The starting design is a 71-residue minibinder whose two helices, joined by a loop, lie against a largely helical surface of an FrmR family DNA-binding transcriptional regulator from Actinomycetes. Every complex described here is a computed model, and every binding outcome is a prediction drawn from such models, not a measurement.

Target sequence: MTEQPTTTDHADEHTTGHGYISAKDDYLKRLRRIEGQARGLQRMVEDEKYCIDILTQVSAMTKALQAVALGLLEDHISHCVVDAAVAGGTEADAKIKEATDAIARLVRS

Starting binder sequence: SEEARIAEILRTEAKLNLYEELVGILERIIRKLRRIRPNKYTTKMIRLYENLVKEFKEIMARLRQRIRELQ

Predicted structure:
Amino acid sequence: MTEQPTTTDHADEHTTGHGYISAKDDYLKRLRRIEGQARGLQRMVEDEKYCIDILTQVSAMTKALQAVALGLLEDHISHCVVDAAVAGGTEADAKIKEATDAIARLVRS
Amino acid sequence: SEEARIAEILRTEAKLNLYEELVGILERIIRKLRRIRPNKYTTKMIRLYENLVKEFKEIMARLRQRIRELQ
């Protein structure tokens, strides 16, 4: 429906959630929150907070990073692998392996 | 120590959550592939991802057992 707008219709300060917000903006918003979590962890260490409280926050941040990684992975696989299945050929085999290897890397560490 | 035990539980729970989310993603992709006109590549990818889901569910069972043992 809406073309890729480079135009100006509405200012960014009124984020409307319509076709002008990209998946990139959603990922950046999540990453900014994670950046805040990291700064919070720095303060906890500086304040010598109890180690289990720090580890609990580390666990929460780990889950938040995993959610970003998983969203990126799903987007990649949905576009790359499905398109390769339609196109076929030896390039399809390579793209299927690439996607499978990306999953393996994520779970290995 | 108690702190080390809790840290391991937290790490194991994070890993379990990762596998749970991956299984959900793979199952959604399998459903998308099943809606495409079958060809050798969609069939290959469905089989591959179904095998990954099975493997990941086995890993998840082991992670759940480890959490029970640490508690």

The binder's first helix supplies much of the interface. Its early residues rest on target Cys51, Ile52 and Leu55, its Leu18, Glu21, Leu22 and Ile25 gather around target Leu70, and its Arg28 forms a salt bridge with target Glu74. The loop passes target Ala85. From the second helix, Tyr41, Met45 and Phe56 cover a stretch from target Val81 to Ile103, while Lys44 pairs with target Asp93. Each variant is compared with the working design, meaning the best one so far.

The first swap, I29W, leaves predicted binding about the same. Binder Ile29, in the first helix, rests on target Ile77, and tryptophan spreads onto target Ser78 and Val81 as well. Covering more surface brings no evident benefit here, and isoleucine stays.

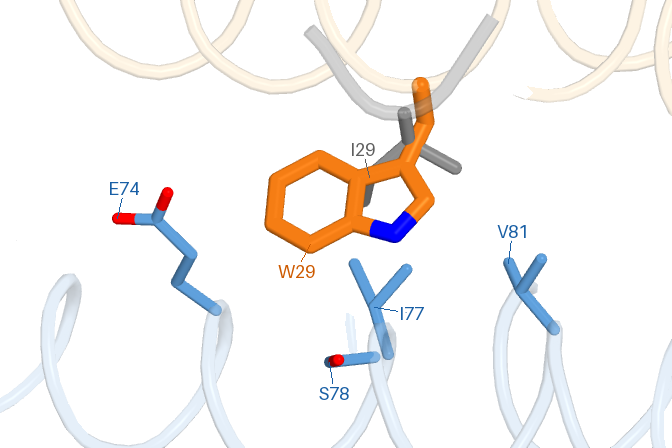
I29W beside target Glu74, Ile77, Ser78 and Val81, with the old side chain gray, the new one orange and target residues blue. Dashes in these pictures mark polar contacts in a single prediction; the description keeps to bonds found in a majority of the models.

For E3P, the predicted change in binding is negligible. Binder Glu3 touches target Cys51 and Ile52, whereas proline keeps only Ile52. Proline is often tolerated in a helix's first turn, where its missing backbone NH matters little, which may apply here. The swap is set aside.

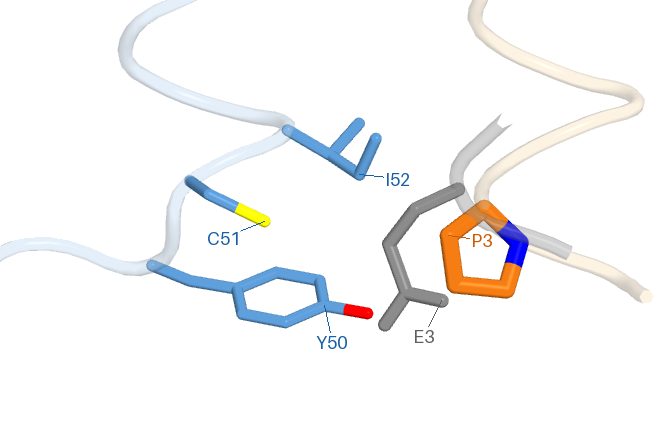
E3P near target Tyr50, Cys51 and Ile52.

What L22Y does is reduce predicted binding. Binder Leu22 meets target Leu70 midway along the first helix. Tyrosine also reaches target Leu106 and Val107, but binder Leu18 loses its hold on Leu106. The larger ring, with its polar hydroxyl, probably fits this nonpolar patch poorly and crowds a neighbor, so leucine remains.

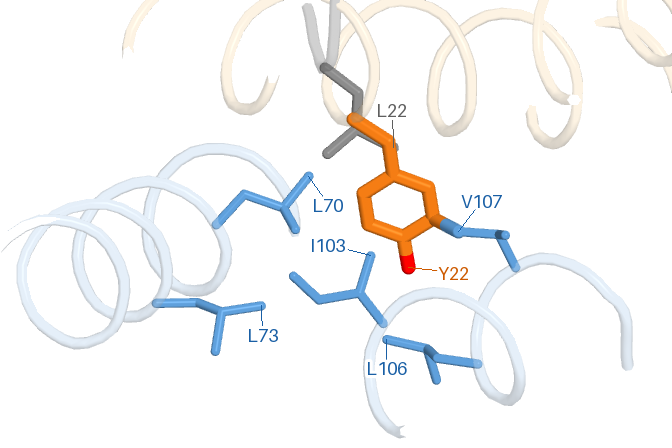
L22Y among target Leu70, Leu73, Ile103, Leu106 and Val107.

N39I has no appreciable effect on modelled binding. Asn39, in the binder's loop, hydrogen bonds to the backbone of target Ala85. Isoleucine makes no lasting contact, and binder Tyr41 also lets go of target Ala85, Gly89 and Ala92. The contacts do not explain why these losses cost so little. Asparagine is retained.

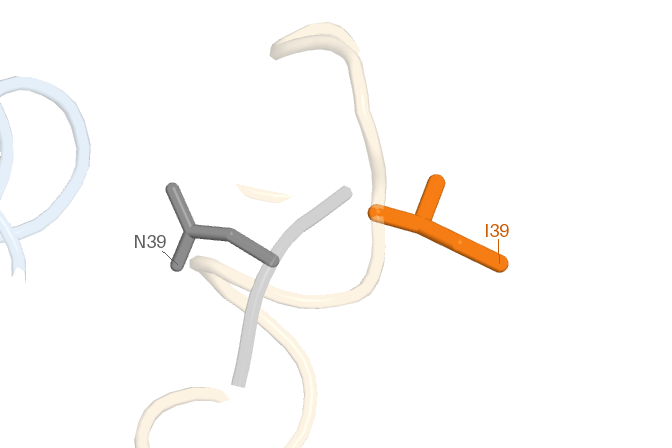
N39I, with the old binder laid onto the new pose and no target residue close enough to draw.

In the K15I variant, predicted recognition of the target matches that of the working design. Neither lysine nor isoleucine at this first-helix position engages the target consistently. A hydrophobic side chain presumably offers little without a surface to bury against, and the starting sequence remains the working design.

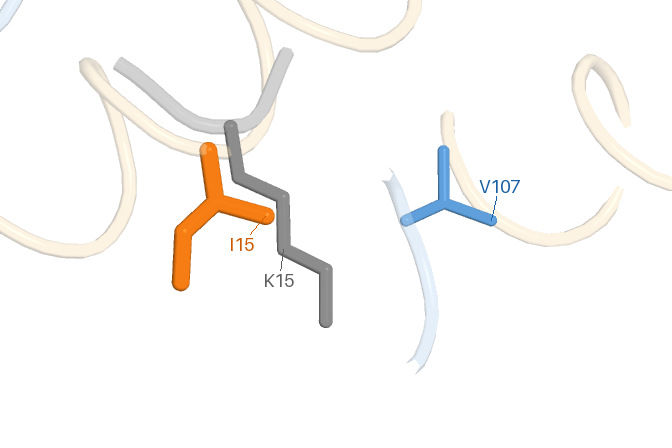
K15I shown with target Val107.

With A14V, predicted binding improves greatly. Binder Ala14, in the first helix, only grazes target Lys63 and Gln66, while valine settles against target Ser59, Thr62 and Lys63. Elsewhere, binder Asn17 now meets target Lys63 and binder Leu33 meets target Val81, although binder Glu3 leaves target Cys51.

The likely explanation is that valine's two extra methyl groups fill a gap that alanine leaves open. Notice that its partners are polar residues: the methyl of threonine and the long carbon stem of lysine still offer surface for nonpolar packing. This variant becomes the working design.

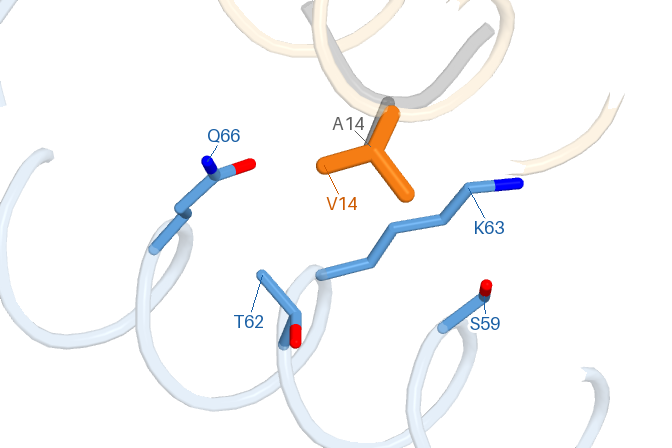
A14V beside target Ser59, Thr62, Lys63 and Gln66.

The computed change in binding for N39Q is essentially nil. Glutamine carries the same amide one carbon farther out, and it merely brushes target Ala85 where asparagine bonds to the backbone. Together with the isoleucine variant, this suggests that the loop's hydrogen bond is dispensable. The swap is not kept.

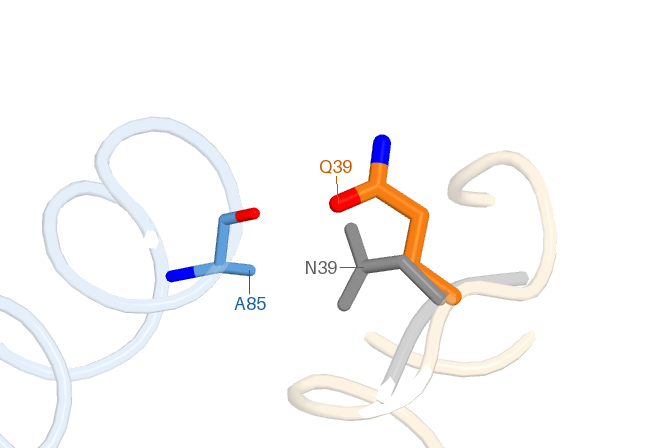
N39Q near target Ala85.

The predicted effect of I25Y is to weaken binding. Binder Ile25 lies against target Leu70 and Glu74, and tyrosine keeps both while adding target Ile77, so the contacts alone do not account for the loss. As at position 22, a helical turn away, an aromatic ring may be too bulky for the space. Isoleucine stays.

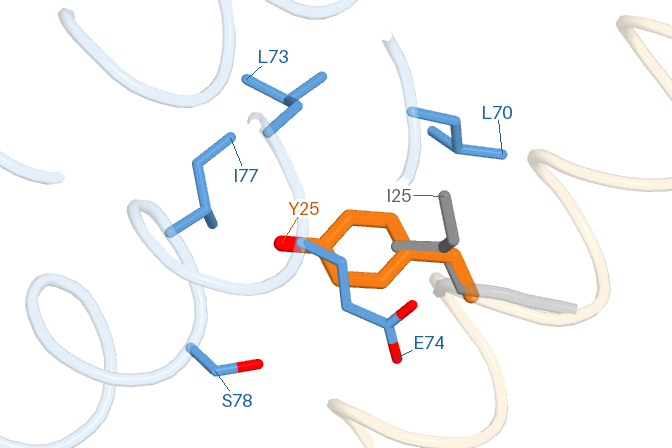
I25Y among target Leu70, Leu73, Glu74, Ile77 and Ser78.

I36Y improves predicted binding. Ile36, in the binder's loop, touches target Val82, and tyrosine extends across both Val82 and Val86. Around it, binder Lys32 and Asn39 gain hydrogen bonds to the target backbone at Ser78 and Val86 respectively. Binder Leu33 shifts from target Val81 to Val82, and binder Tyr41 loses its bond to target Gly89. A longer side chain plausibly helps by seating the loop against the end of this target helix. Tyr36 joins Val14 in the working design.

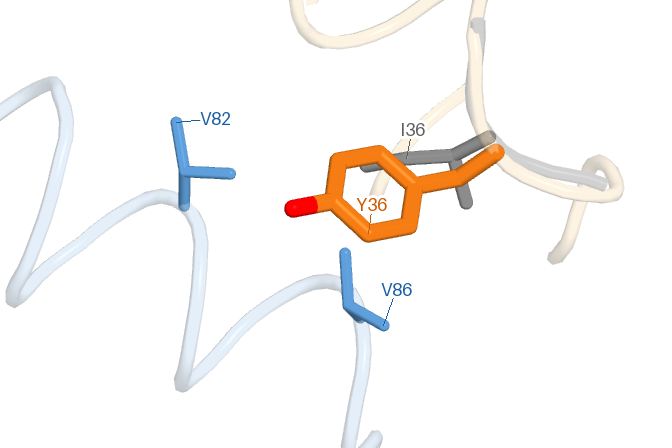
I36Y beside target Val82 and Val86.

The N17E variant is expected to recognize the target about as well as the working design does. Binder Asn17 already leans on target Lys63, and glutamate adds a salt bridge to it. Charged groups must shed some water to pair, a cost that may cancel the attraction here. Asparagine is retained.

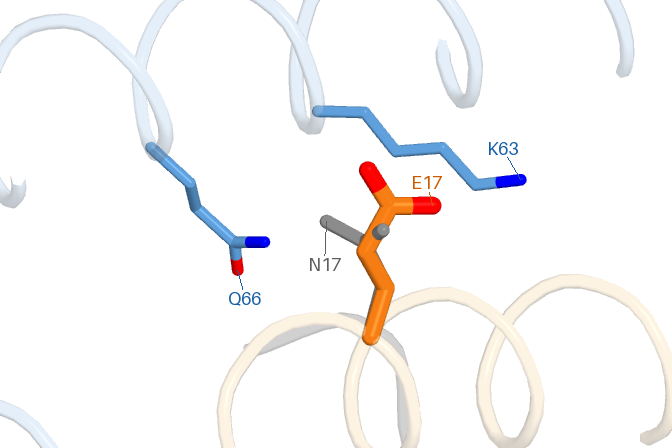
N17E near target Lys63 and Gln66.

As for I29M, modelled binding is largely unaffected. Flexible methionine keeps isoleucine's contact with target Ile77 and adds target Glu74 and Ser78. Meanwhile, binder Leu22 gains target Ile103 and binder Leu18 loses target Leu106. As with tryptophan, a wider reach from this position seems to add little, and the swap is dropped.

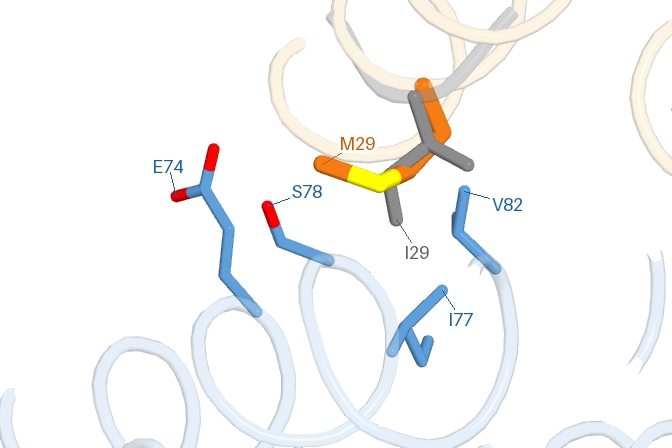
I29M beside target Glu74, Ile77, Ser78 and Val82.

For E21G, the predicted change is an increase in binding. Binder Glu21 presses on target Leu70, which glycine scarcely reaches. New contacts appear earlier in the first helix: binder Leu10 meets target Ser59, and both binder Asn17 and the backbone of binder Val14 hydrogen bond to target Gln66.

Glycine usually destabilizes a helix, so the result deserves attention. One reading is that removing a charged side chain from beside a nonpolar leucine lets the helix settle more favorably, though this swap cannot separate the effect of charge from that of size. Gly21 is carried forward with Val14 and Tyr36.

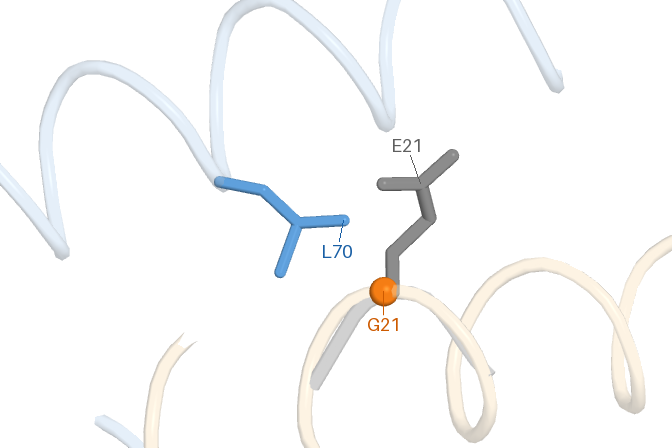
E21G shown with target Leu70.

What Y41H does, in the model, is leave binding as it was. Tyr41, early in the binder's second helix, lies against target Ala85, Gly88, Ala92, Asp93 and Ile96. Histidine occupies much the same site, exchanging packing on Asp93 for a hydrogen bond to it. The trade appears even, and tyrosine stays.

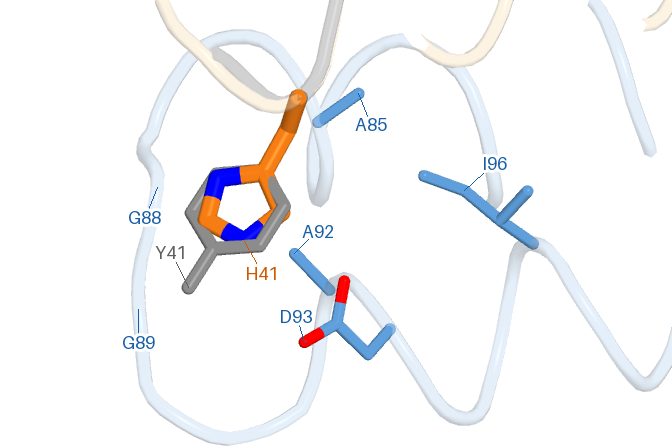
Y41H among target Ala85, Gly88, Gly89, Ala92, Asp93 and Ile96.

L10Y makes no real difference to predicted binding. Binder Leu10 touches target Leu55, Thr56 and Ser59. Tyrosine keeps the first two and hydrogen bonds to Thr56, but gives up Ser59. The gain and loss may offset each other, and the working design keeps leucine.

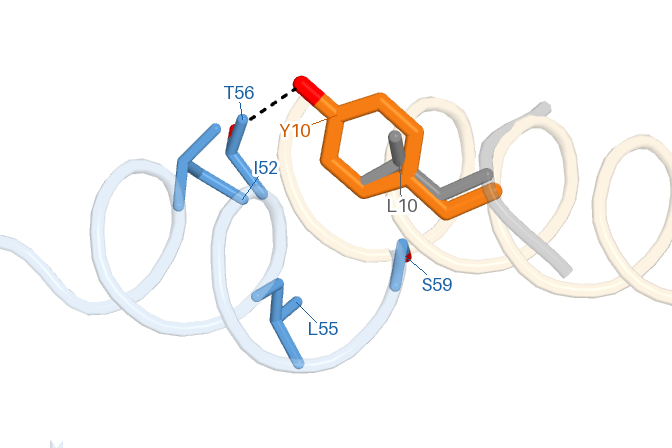
L10Y beside target Ile52, Leu55, Thr56 and Ser59.

In the Y41F variant, computed recognition of the target is level with the working design. Phenylalanine is tyrosine without the hydroxyl, and it touches the same target residues, from Ala85 to Ile96. The hydroxyl therefore seems to contribute little. The swap is not adopted.

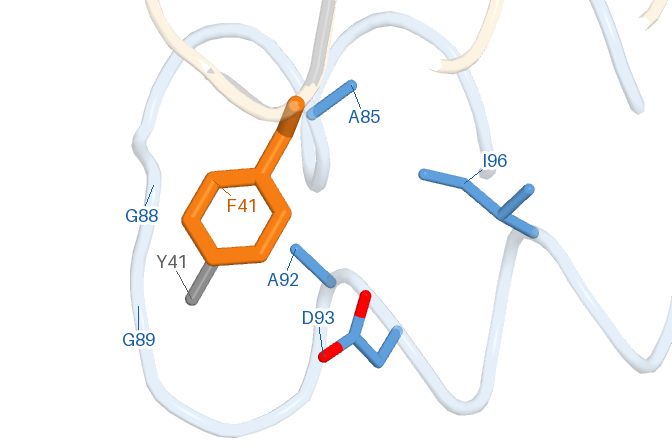
Y41F among target Ala85, Gly88, Gly89, Ala92, Asp93 and Ile96.

With Y36K, predicted binding holds steady. Lysine loses tyrosine's contact with target Val82 but still reaches target Val86, presumably through its carbon stem. This refines the lesson of I36Y: what tyrosine and lysine share, and isoleucine lacks, is contact with Val86, so reach may matter more than an aromatic ring. Tyr36 remains.

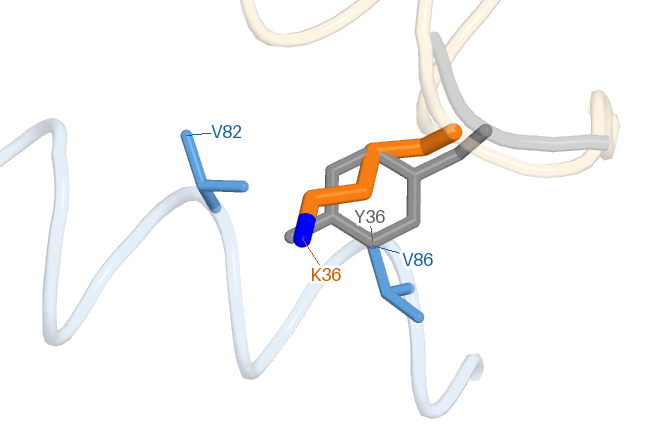
Y36K beside target Val82 and Val86.

The expected change in binding for Y41E is close to none. Glutamate keeps target Ala85, Gly88 and Ala92, loses target Ile96, and brings its negative charge near target Asp93. Binder Lys32 also takes over from Tyr36 against target Val82. Like charges ought to repel, and the contacts leave this tolerance unexplained. The working design is unchanged.

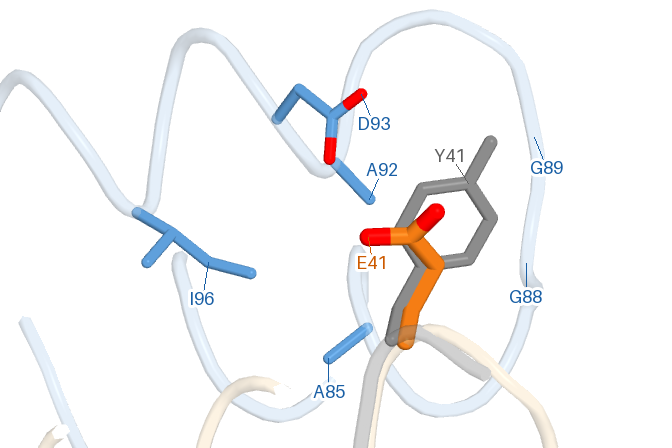
Y41E among target Ala85, Gly88, Gly89, Ala92, Asp93 and Ile96.

R62E basically leaves predicted binding where it was. Neither arginine nor glutamate at this position in the binder's second helix makes a sustained contact with the target, which is probably why even a charge reversal passes unnoticed. Arginine stays.

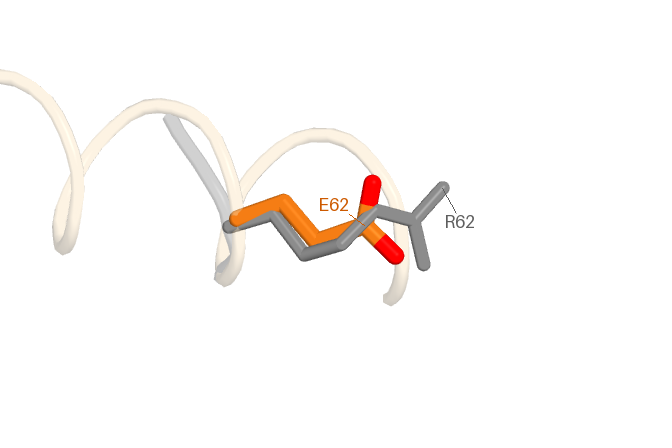
R62E, with no target residue close enough to draw.

I29V has no notable effect on computed binding. Valine, one carbon smaller than isoleucine, still touches target Ile77, and binder Leu22 picks up target Ile103. Every side chain tried at position 29 preserves the Ile77 contact, which may be all that this site asks for. Isoleucine is retained.

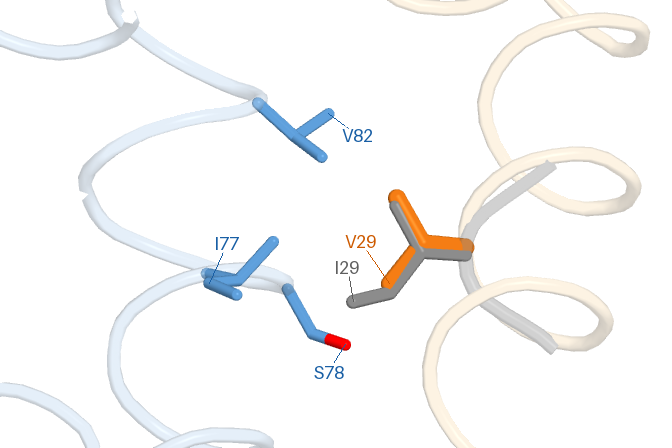
I29V near target Ile77, Ser78 and Val82.

The best design overall combines A14V, I36Y and E21G. It is predicted to bind far better than the starting design, and its interface is modelled with confidence.

Final binder sequence: SEEARIAEILRTEVKLNLYEGLVGILERIIRKLRRYRPNKYTTKMIRLYENLVKEFKEIMARLRQRIRELQ

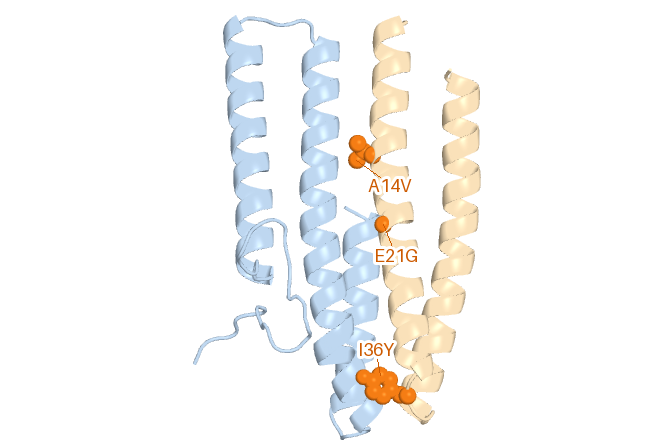
The final complex, with the target pale blue, the binder pale orange and the changed binder residues Val14, Gly21 and Tyr36 as orange spheres.

The predictions favor a binder that lays a long, mostly nonpolar face along this target's helices. In the first helix, Ile6 and Leu10 cover target Ile52 and Leu55, while Leu18, Leu22 and Ile25 surround target Leu70, and Ile29 and Leu33 continue onto target Ile77 and Val82. In the second, Met45 meets target Val81 and Ile96, Tyr49 meets target Ile77, and Phe56 meets target Ile103. Salt bridges from binder Arg28 and Lys44 to target Glu74 and Asp93 accompany this packing.

The strongest predicted preference is for valine over alanine at binder position 14, where a small branched side chain fits against target Ser59, Thr62 and Lys63. The models also favor glycine over glutamate at position 21, and a side chain at position 36 long enough to reach target Val86, such as tyrosine or lysine. Positions 22 and 25 fare better with their aliphatic residues, and tyrosine is to be avoided at both. Position 29 accepts nonpolar side chains of very different sizes, and positions 39 and 41 tolerate varied chemistry. Across these variants, predicted binding appears to depend more on how a side chain fits its site than on simply adding contacts, hydrogen bonds or charge pairs.